The starting design is a 124-residue nanobody modelled against a bacterial HicB family antitoxin from a type II toxin-antitoxin system. It sits across a strand of the target and the face of a neighbouring helix, with all three of its CDR loops in contact.

Target sequence: MDRRTYTVLLEPDPERGGFTATVPAIPEVVTEGDDETHALAMAREAIELYLRYADEKGLPLPVEPEPFRLAVVEVNVEALAAAE

Starting design: QVQLQESGGGLVQAGGSLKLSCTASGLTSSISAMGWFRQIARKKREFVASITRRSGRINYLDSVKGRFIISRDDAKNTLYLQMNSLKPEDTAVYYCAASPFANLLYEEDLYAYWGQGTQVTVSS

Co-folded model of the target and the binder:
Amino acid sequence: MDRRTYTVLLEPDPERGGFTATVPAIPEVVTEGDDETHALAMAREAIELYLRYADEKGLPLPVEPEPFRLAVVEVNVEALAAAE
Amino acid sequence: QVQLQESGGGLVQAGGSLKLSCTASGLTSSISAMGWFRQIARKKREFVASITRRSGRINYLDSVKGRFIISRDDAKNTLYLQMNSLKPEDTAVYYCAASPFANLLYEEDLYAYWGQGTQVTVSS
């Protein structure tokens, strides 16, 4: 049995709460959940279904050899201050 | 672990209306979207309509757009398809389906759960 990991990005929905879940290594997978735990569970189910689908269709099975890294950069927006 | 049960099929005259229902039970938290498909005898299953649970995004088959209305009642875990201005070419077995996906909902192979189907017959 082959166990794989995939990075899941969780985009919060400020109006409804909950999250949209996307998978950078598998752009085809998009799902939604009521909270972080639920969104990750939905992502797992969608990934597993997608991998079966891809295998049956003869498509390459996506891999994520190393975890994606999340980084934050601070930017200066004083170029926009001309409008003030 | 999700069970889907359709109802509301039947015989109707061309130009008439019919409302299909689909009740979901079991582990319904595993559903991100639901949809309707139809199968005309000996043909491939055809996407009809879908709706996402959280965002409420709706898609329709072009030939039913403006005639069919998909909707949900969250309190009852029930999906509906209001079918208006029915034509003989709408005759099919209609299936309710549910998916952990919120996209690619036209693709039947990305639906994990299926109902047994309900017959809709539209006579001329």
């Amino acid at each position: 049995m082959d166990r794989r990991t995939y990075t899941v990005l969780l985009e919060p929905d400020p109006e409804r709460g909950g999250f949209t879940a996307t998978v950078p290594a598998i752009p085809e997978v998009v799902t939604e959940g009521d909270d972080e735990t639920h969104a990750l569970a939905m992502a797992r189910e969608a990934i597993e279904l997608y991998l079966r689908y891809a295998d049956e269709k003869g498509l390459p099975l996506p891999v994520e050899p190393e975890p994606f890294r999340l980084a934050v950069v601070e930017v200066n927006v004083e170029a926009l201050a001309a409008a003030e | 672990q999700v069970q889907l049960q359709e109802s509301g099929g039947g015989l109707v005259q061309a130009g008439g209306s019919l409302k299909l229902s689909c009740t979901a039970s079991g582990l319904t938290s595993s559903i991100s979207a639901m949809g309707w498909f139809r199968q005309i005898a000996r043909k491939k299953r055809e996407f009809v309509a879908s709706i996402t649970r959280r965002s409420g995004r709706i898609n329709y088959l072009d030939s039913v757009k403006g005639r069919f209305i998909i909707s949900r009642d969250d309190a009852k875990n029930t999906l509906y398809l209001q079918m208006n201005s029915l034509k003989p070419e709408d005759t099919a077995v209609y299936y309710c389906a549910a998916s952990p996906f919120a996209n690619l909902l036209y693709e039947e192979d990305l639906y994990a759960y299926w109902g047994q189907g309900t017959q809709v017959t539209v006579s001329s």

The structures and binding effects described here, however plausible, are computed predictions and have not been measured. Residues are numbered sequentially along each chain, without an antibody numbering scheme.

In the binder's CDR3, P100 and F101 lie against the target helix around A46 and L49, while A102 and N103 hydrogen-bond to the target backbone around V30. Further along that loop, E107, D109 and L110 gather around the target's Y53. CDR2 meets the target's acidic E32 and D34 through R53, R54 and S55. In CDR1, S29, S30 and S32 hydrogen-bond to the target's H38, E45 and T31, respectively. Each round makes a substitution in the best design so far, called the parent.

Relative to the starting design, R54H in CDR2 is predicted to bind worse. The arginine forms a salt bridge with the target's D34 and donates hydrogen bonds to the target backbone at R16, G17 and G33. Histidine keeps only the backbone hydrogen bond and packing with the target's E32. Being shorter, more rigid and mostly uncharged, it appears to give up the arginine's interactions without offering anything in exchange. The parent keeps R54.

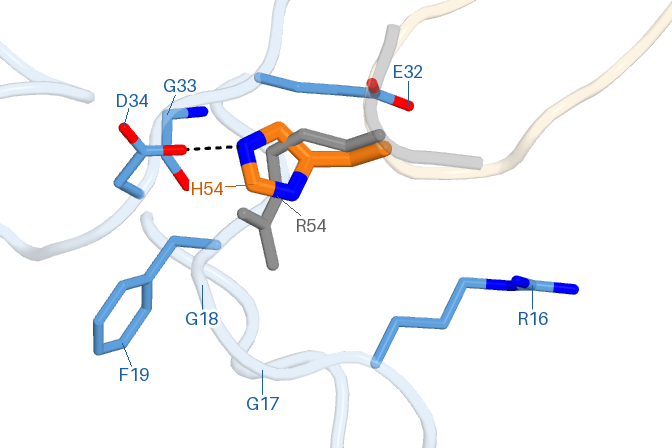
R54H near target residues R16, G17, E32, G33 and D34, with the old side chain in gray, the new one in orange and the target's residues in blue. These views use one predicted model apiece and draw its polar contacts as dashes; the text counts only contacts that most of the models share.

If R53Y is made at the adjacent position, the binder is predicted to bind the target less well. The binder's R53 also pairs with the target's D34, whereas tyrosine finds no lasting contact. The likely cost is the loss of a positive charge beside an acidic patch, and the substitution is dropped.

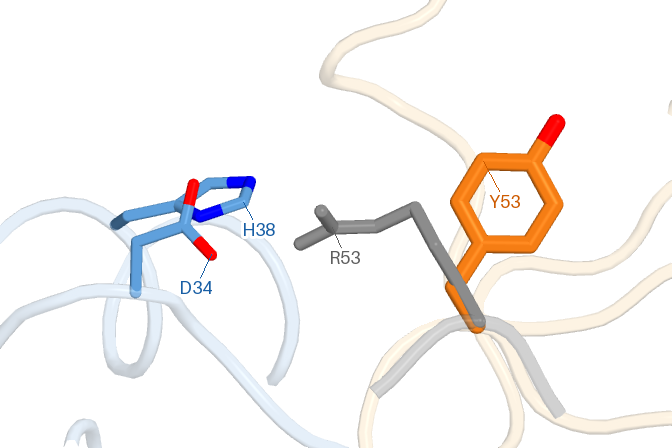
R53Y with the target's D34 and H38.

Swap in S30R in CDR1 and the binder is expected to bind much like the parent. The serine's hydrogen bond to the target's E45 becomes a salt bridge, with the arginine also lying against that glutamate. The charge pair may only just repay the cost of ordering a long side chain and displacing water. S30 stays.

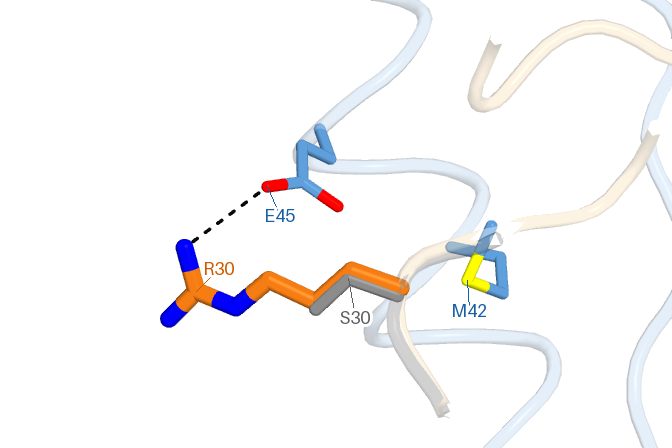
S30R beside M42 and E45 of the target.

The next round tests F101L in CDR3, and predicted affinity improves. Phenylalanine touches the target's V29, A46, L49 and Y50. Leucine retains just V29 and A46, while the binder's L110 gains contact with the target's Y50. A smaller hydrophobic side chain may fit more comfortably between strand and helix, letting the rest of the loop settle. F101L is carried forward in the new parent.

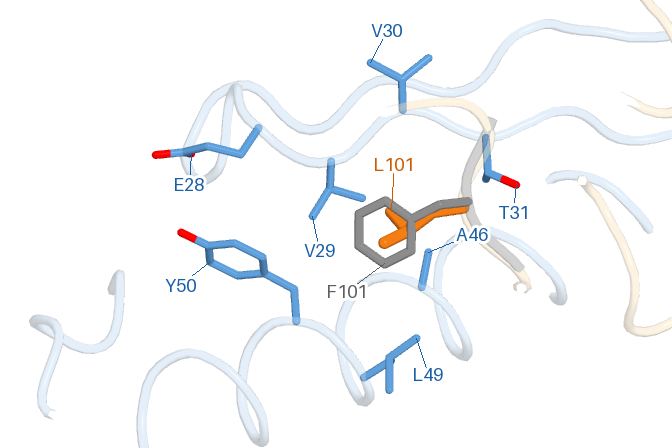
F101L among the target's V29, A46, L49 and Y50.

For S99G, also in CDR3, the prediction is reduced binding. Serine only grazes the target's L49, and glycine makes no consistent contact, but the binder's L101 also loses its packing against the target's V29. This suggests an indirect effect, in which glycine's backbone freedom loosens the segment that positions L101. The parent retains S99.

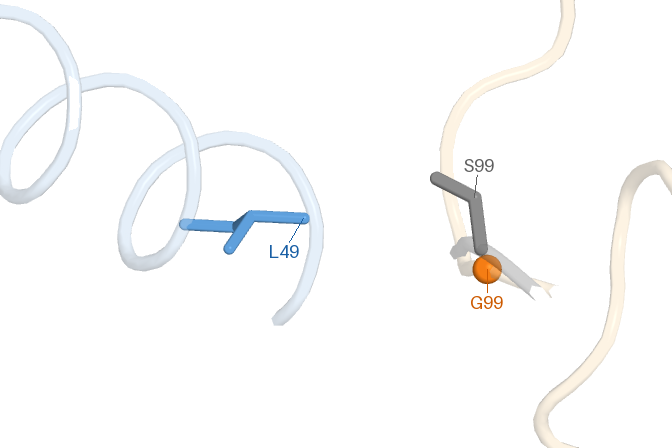
S99G and the target's L49.

Relative to the parent, which now carries L101, S30R is predicted to bind about the same. Arginine again replaces the hydrogen bond to the target's E45 with a salt bridge and side-chain packing. The change in CDR3 does not seem to make that exchange any more valuable, and it is not adopted.

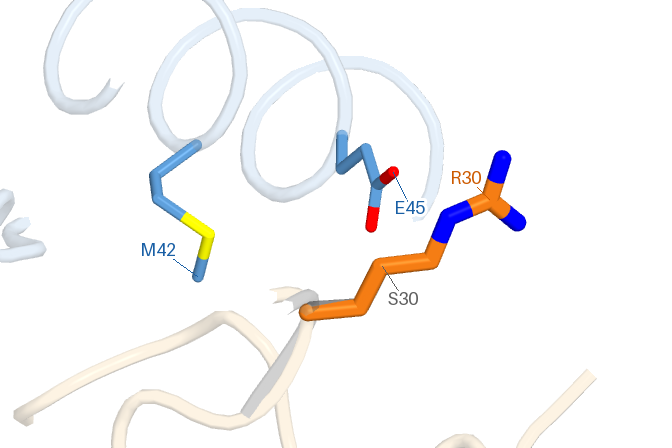
S30R with target residues M42 and E45.

If N103E is made in CDR3, the modelled binding weakens. Asparagine hydrogen-bonds to the target backbone at E28 and V30, while glutamate merely rests against V30. An amide can both donate and accept hydrogen bonds, which suits an exposed stretch of backbone, and a charged carboxylate can only accept. That difference probably explains the result, perhaps along with repulsion from the target's E28. N103 remains.

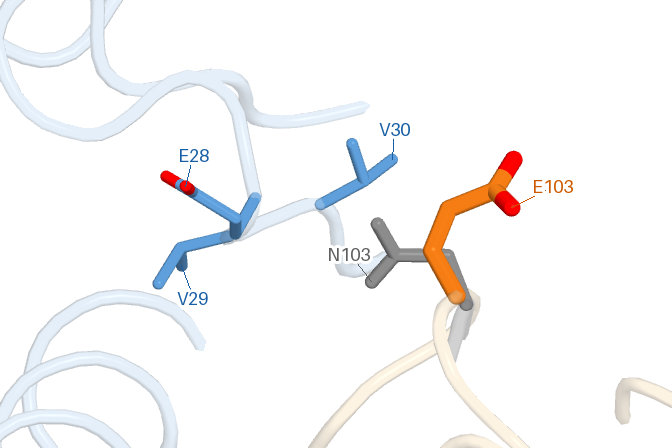
N103E alongside the target's E28, V29 and V30.

Swap in S32A in CDR1 and the design ends up a stronger predicted binder. The serine's hydrogen bond to the target's T31 disappears, leaving alanine in light contact with the target's T31, E32 and M42. These contacts do not explain the gain by themselves. One possibility is that shielding the hydroxyl from water costs more than its hydrogen bond returns. S32A joins F101L in the parent.

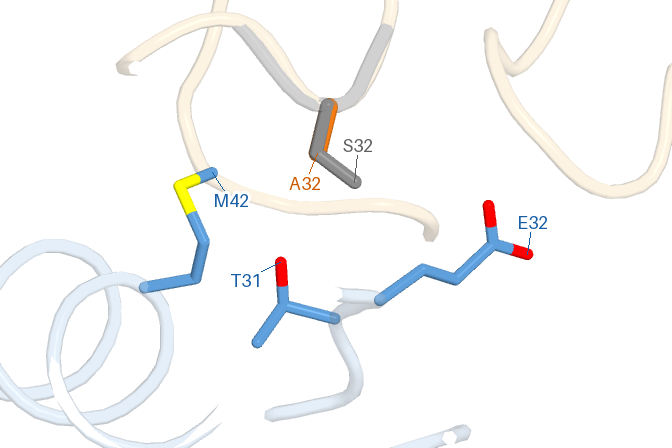
S32A near T31, E32 and M42 of the target.

With P100H in CDR3, predicted affinity falls sharply. Proline nestles against E45, A46 and L49 on the target helix, and its backbone hydrogen-bonds to the target's T31. The histidine variant cannot be placed reliably on the target, so its contacts are unknown. Plausibly the larger ring does not fit, and the loop also loses proline's backbone restraint. The parent is unchanged.

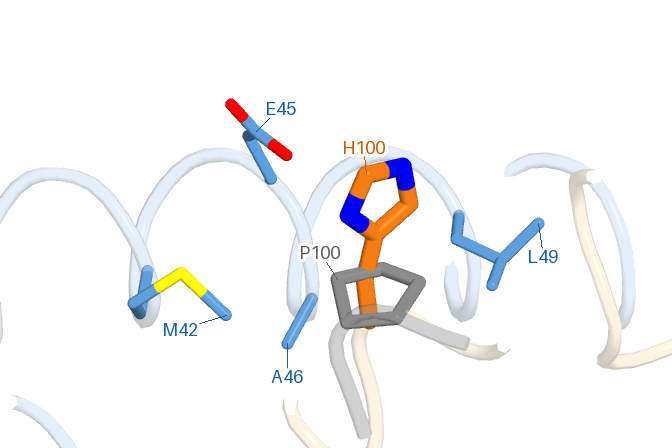
P100H laid onto the parent's pose, with the target's M42, E45, A46 and L49.

For S29F in CDR1, the computed call is enhanced binding. The serine's backbone hydrogen-bonds to the target's H38, yet phenylalanine has no persistent contact with the target. Instead, the binder's S30 takes over the backbone bond to H38, and its Y113 gains a hydrogen bond to the target's E45, while its L104 loses contact with the target's Y50. The benefit seems to come from a rearrangement of the loops. The parent now carries S29F+S32A+F101L.

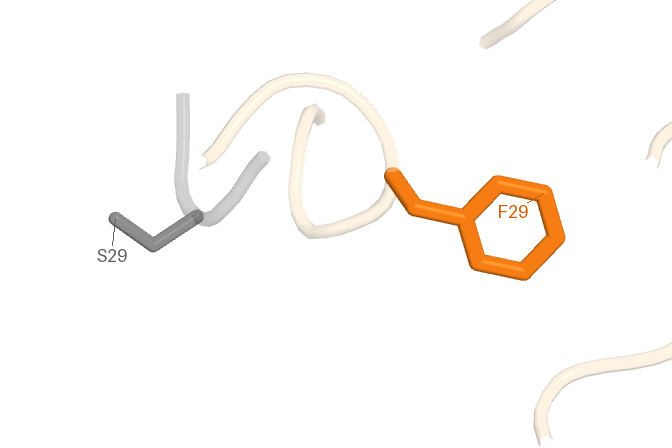
S29F, with the earlier binder laid onto the new pose and no target residue near enough to draw.

Relative to this parent, Y113F in CDR3 is expected to bind worse. Removing the hydroxyl eliminates both the hydrogen bond and the packing with the target's E45. CDR1 also returns to its earlier pattern, with the binder's F29 backbone bonded to the target's H38 and the binder's S30 to E45. This supports the idea that the tyrosine's hydrogen bond helps hold the rearranged interface together. Y113 is kept.

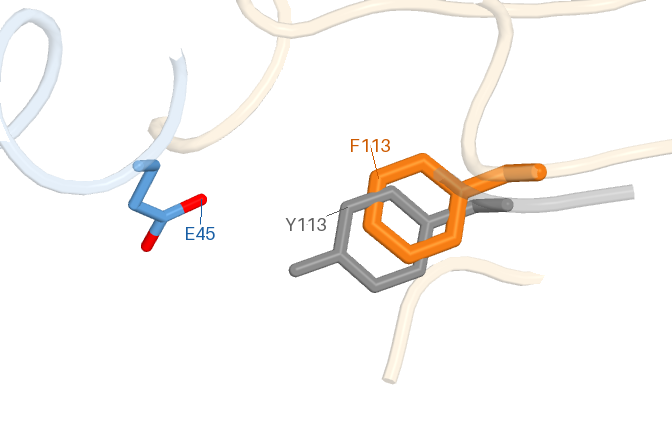
Y113F and the target's E45.

If S30R is made now that F29 is present, the binder is expected to bind about equally well. This time arginine keeps the serine's backbone bond to the target's H38, adds packing and hydrogen bonding with that histidine, and forms a salt bridge with the target's D34. Even with different partners, the extra contacts bring no clear predicted benefit, so serine stays.

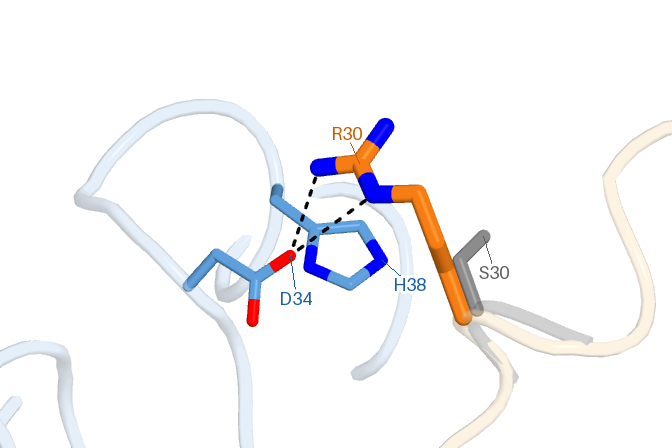
S30R beside the target's D34 and H38.

Swap in L101Y and the design becomes a far weaker binder in the prediction. Tyrosine keeps leucine's contacts with the target's V29 and A46, reaches L49 and hydrogen-bonds to the A46 backbone. Elsewhere, however, the binder's E107 and L110 lose their packing against the target's Y53 and Y50, respectively, and CDR1 reverts to its earlier hydrogen bonds. Since leucine is also favored over phenylalanine, an aromatic ring probably crowds this site, and burying a hydroxyl may add to the cost. The parent keeps L101.

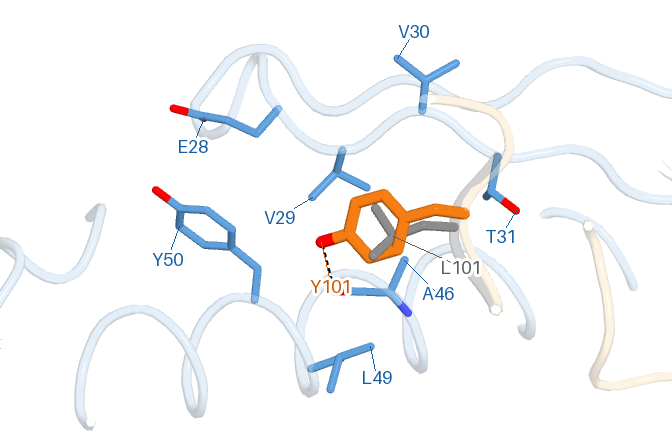
L101Y among target residues V29, A46, L49 and Y50.

The next round tests T52I in CDR2, and predicted affinity is roughly maintained. Either side chain only brushes the target's E32. With isoleucine, the binder's S55 loses its hydrogen bonds to that glutamate and the binder's A102 no longer rests against it. The contacts do not show why these losses cost so little. The substitution is not carried forward.

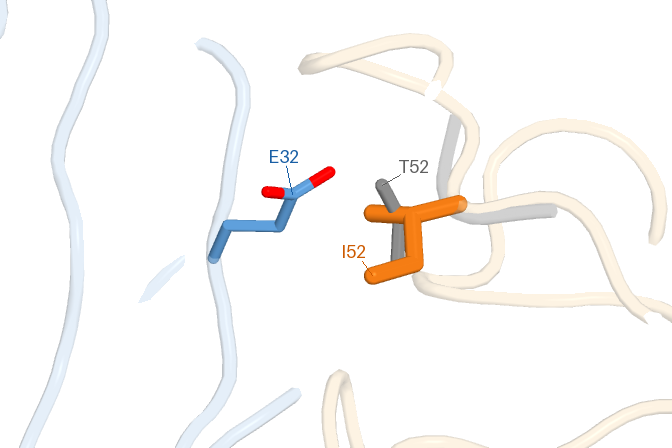
T52I next to the target's E32.

For R54L, the prediction is little or no change in binding. Leucine gives up the salt bridge to the target's D34 and the arginine's side-chain hydrogen bonds. It still lies against the target's E32 and G33, and its own backbone now bonds to the target's R16 as well as E32. Positive charge is therefore apparently dispensable here. Histidine lacks both the G33 packing and the R16 bond, which may be why it fares worse against its parent than leucine does. R54 stays.

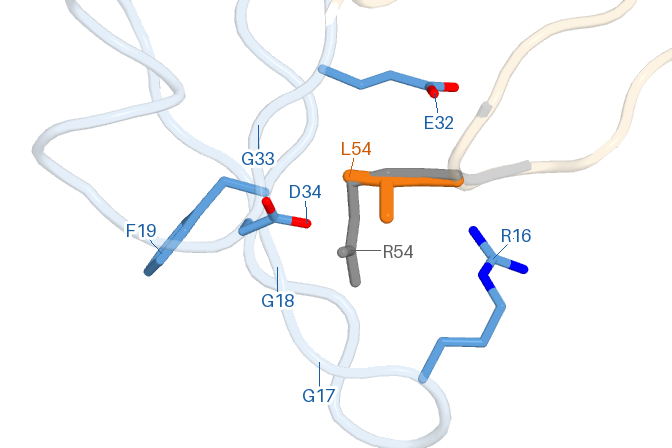
R54L with the target's R16, G17, E32, G33 and D34.

Relative to the parent, P100I is predicted to bind far worse. Isoleucine reproduces proline's contacts with the target's T31, E45, A46 and L49, so the changes show up elsewhere. The binder's L110 loses contact with the target's Y50, its Y113 loses the hydrogen bond to E45, and the backbone bond to the target's H38 moves from S30 back to F29. Together with the histidine result, this suggests that proline's compact, constrained ring lets the surrounding loops seat properly. P100 is retained.

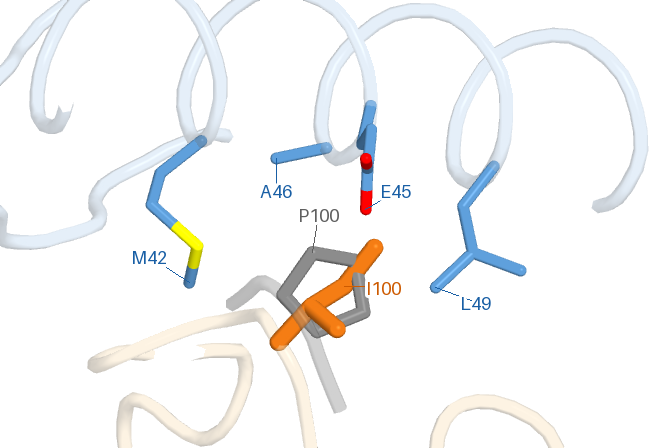
P100I against M42, E45, A46 and L49 of the target.

The best design overall is S29F+S32A+F101L, which has a confidently modelled interface and is predicted to bind far better than the starting design.

Final design: QVQLQESGGGLVQAGGSLKLSCTASGLTFSIAAMGWFRQIARKKREFVASITRRSGRINYLDSVKGRFIISRDDAKNTLYLQMNSLKPEDTAVYYCAASPLANLLYEEDLYAYWGQGTQVTVSS

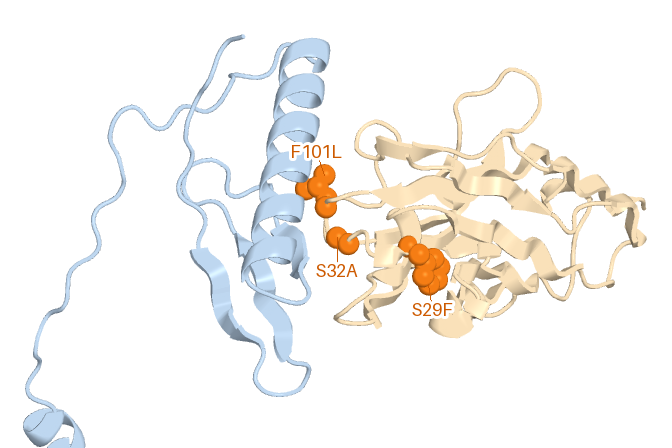
The whole final complex, with the target in pale blue, the binder in pale orange and the side chains that differ from the start as orange spheres.

The predictions favor a binder whose CDR3 fits closely between the target's strand and helix. That means proline at binder position 100, a modest aliphatic side chain such as leucine at 101, and asparagine at 103 to hydrogen-bond to the target backbone. Serine is preferred to glycine at 99, and tyrosine at 113 supplies a hydroxyl for the target's E45. The binder's E107, D109 and L110 cover the target's Y53, with D109 also pairing with the target's K57, though none of these is tested by substitution.

In CDR2, the predictions favor arginine over tyrosine at 53, facing the target's D34, while 54 accepts either arginine or leucine lying along the target's E32 and G33. In CDR1 they favor alanine at 32 and phenylalanine at 29, the latter apparently acting indirectly. Arginine at 30 and isoleucine at 52 offer no clear gain. The changes most to avoid are bulkier replacements for P100 and tyrosine at 101, followed by glycine at 99, glutamate at 103, histidine at 54, tyrosine at 53 and phenylalanine at 113. Added contacts at a single residue are a poor guide on this target, so each substitution is best judged by what it does across the whole modelled interface.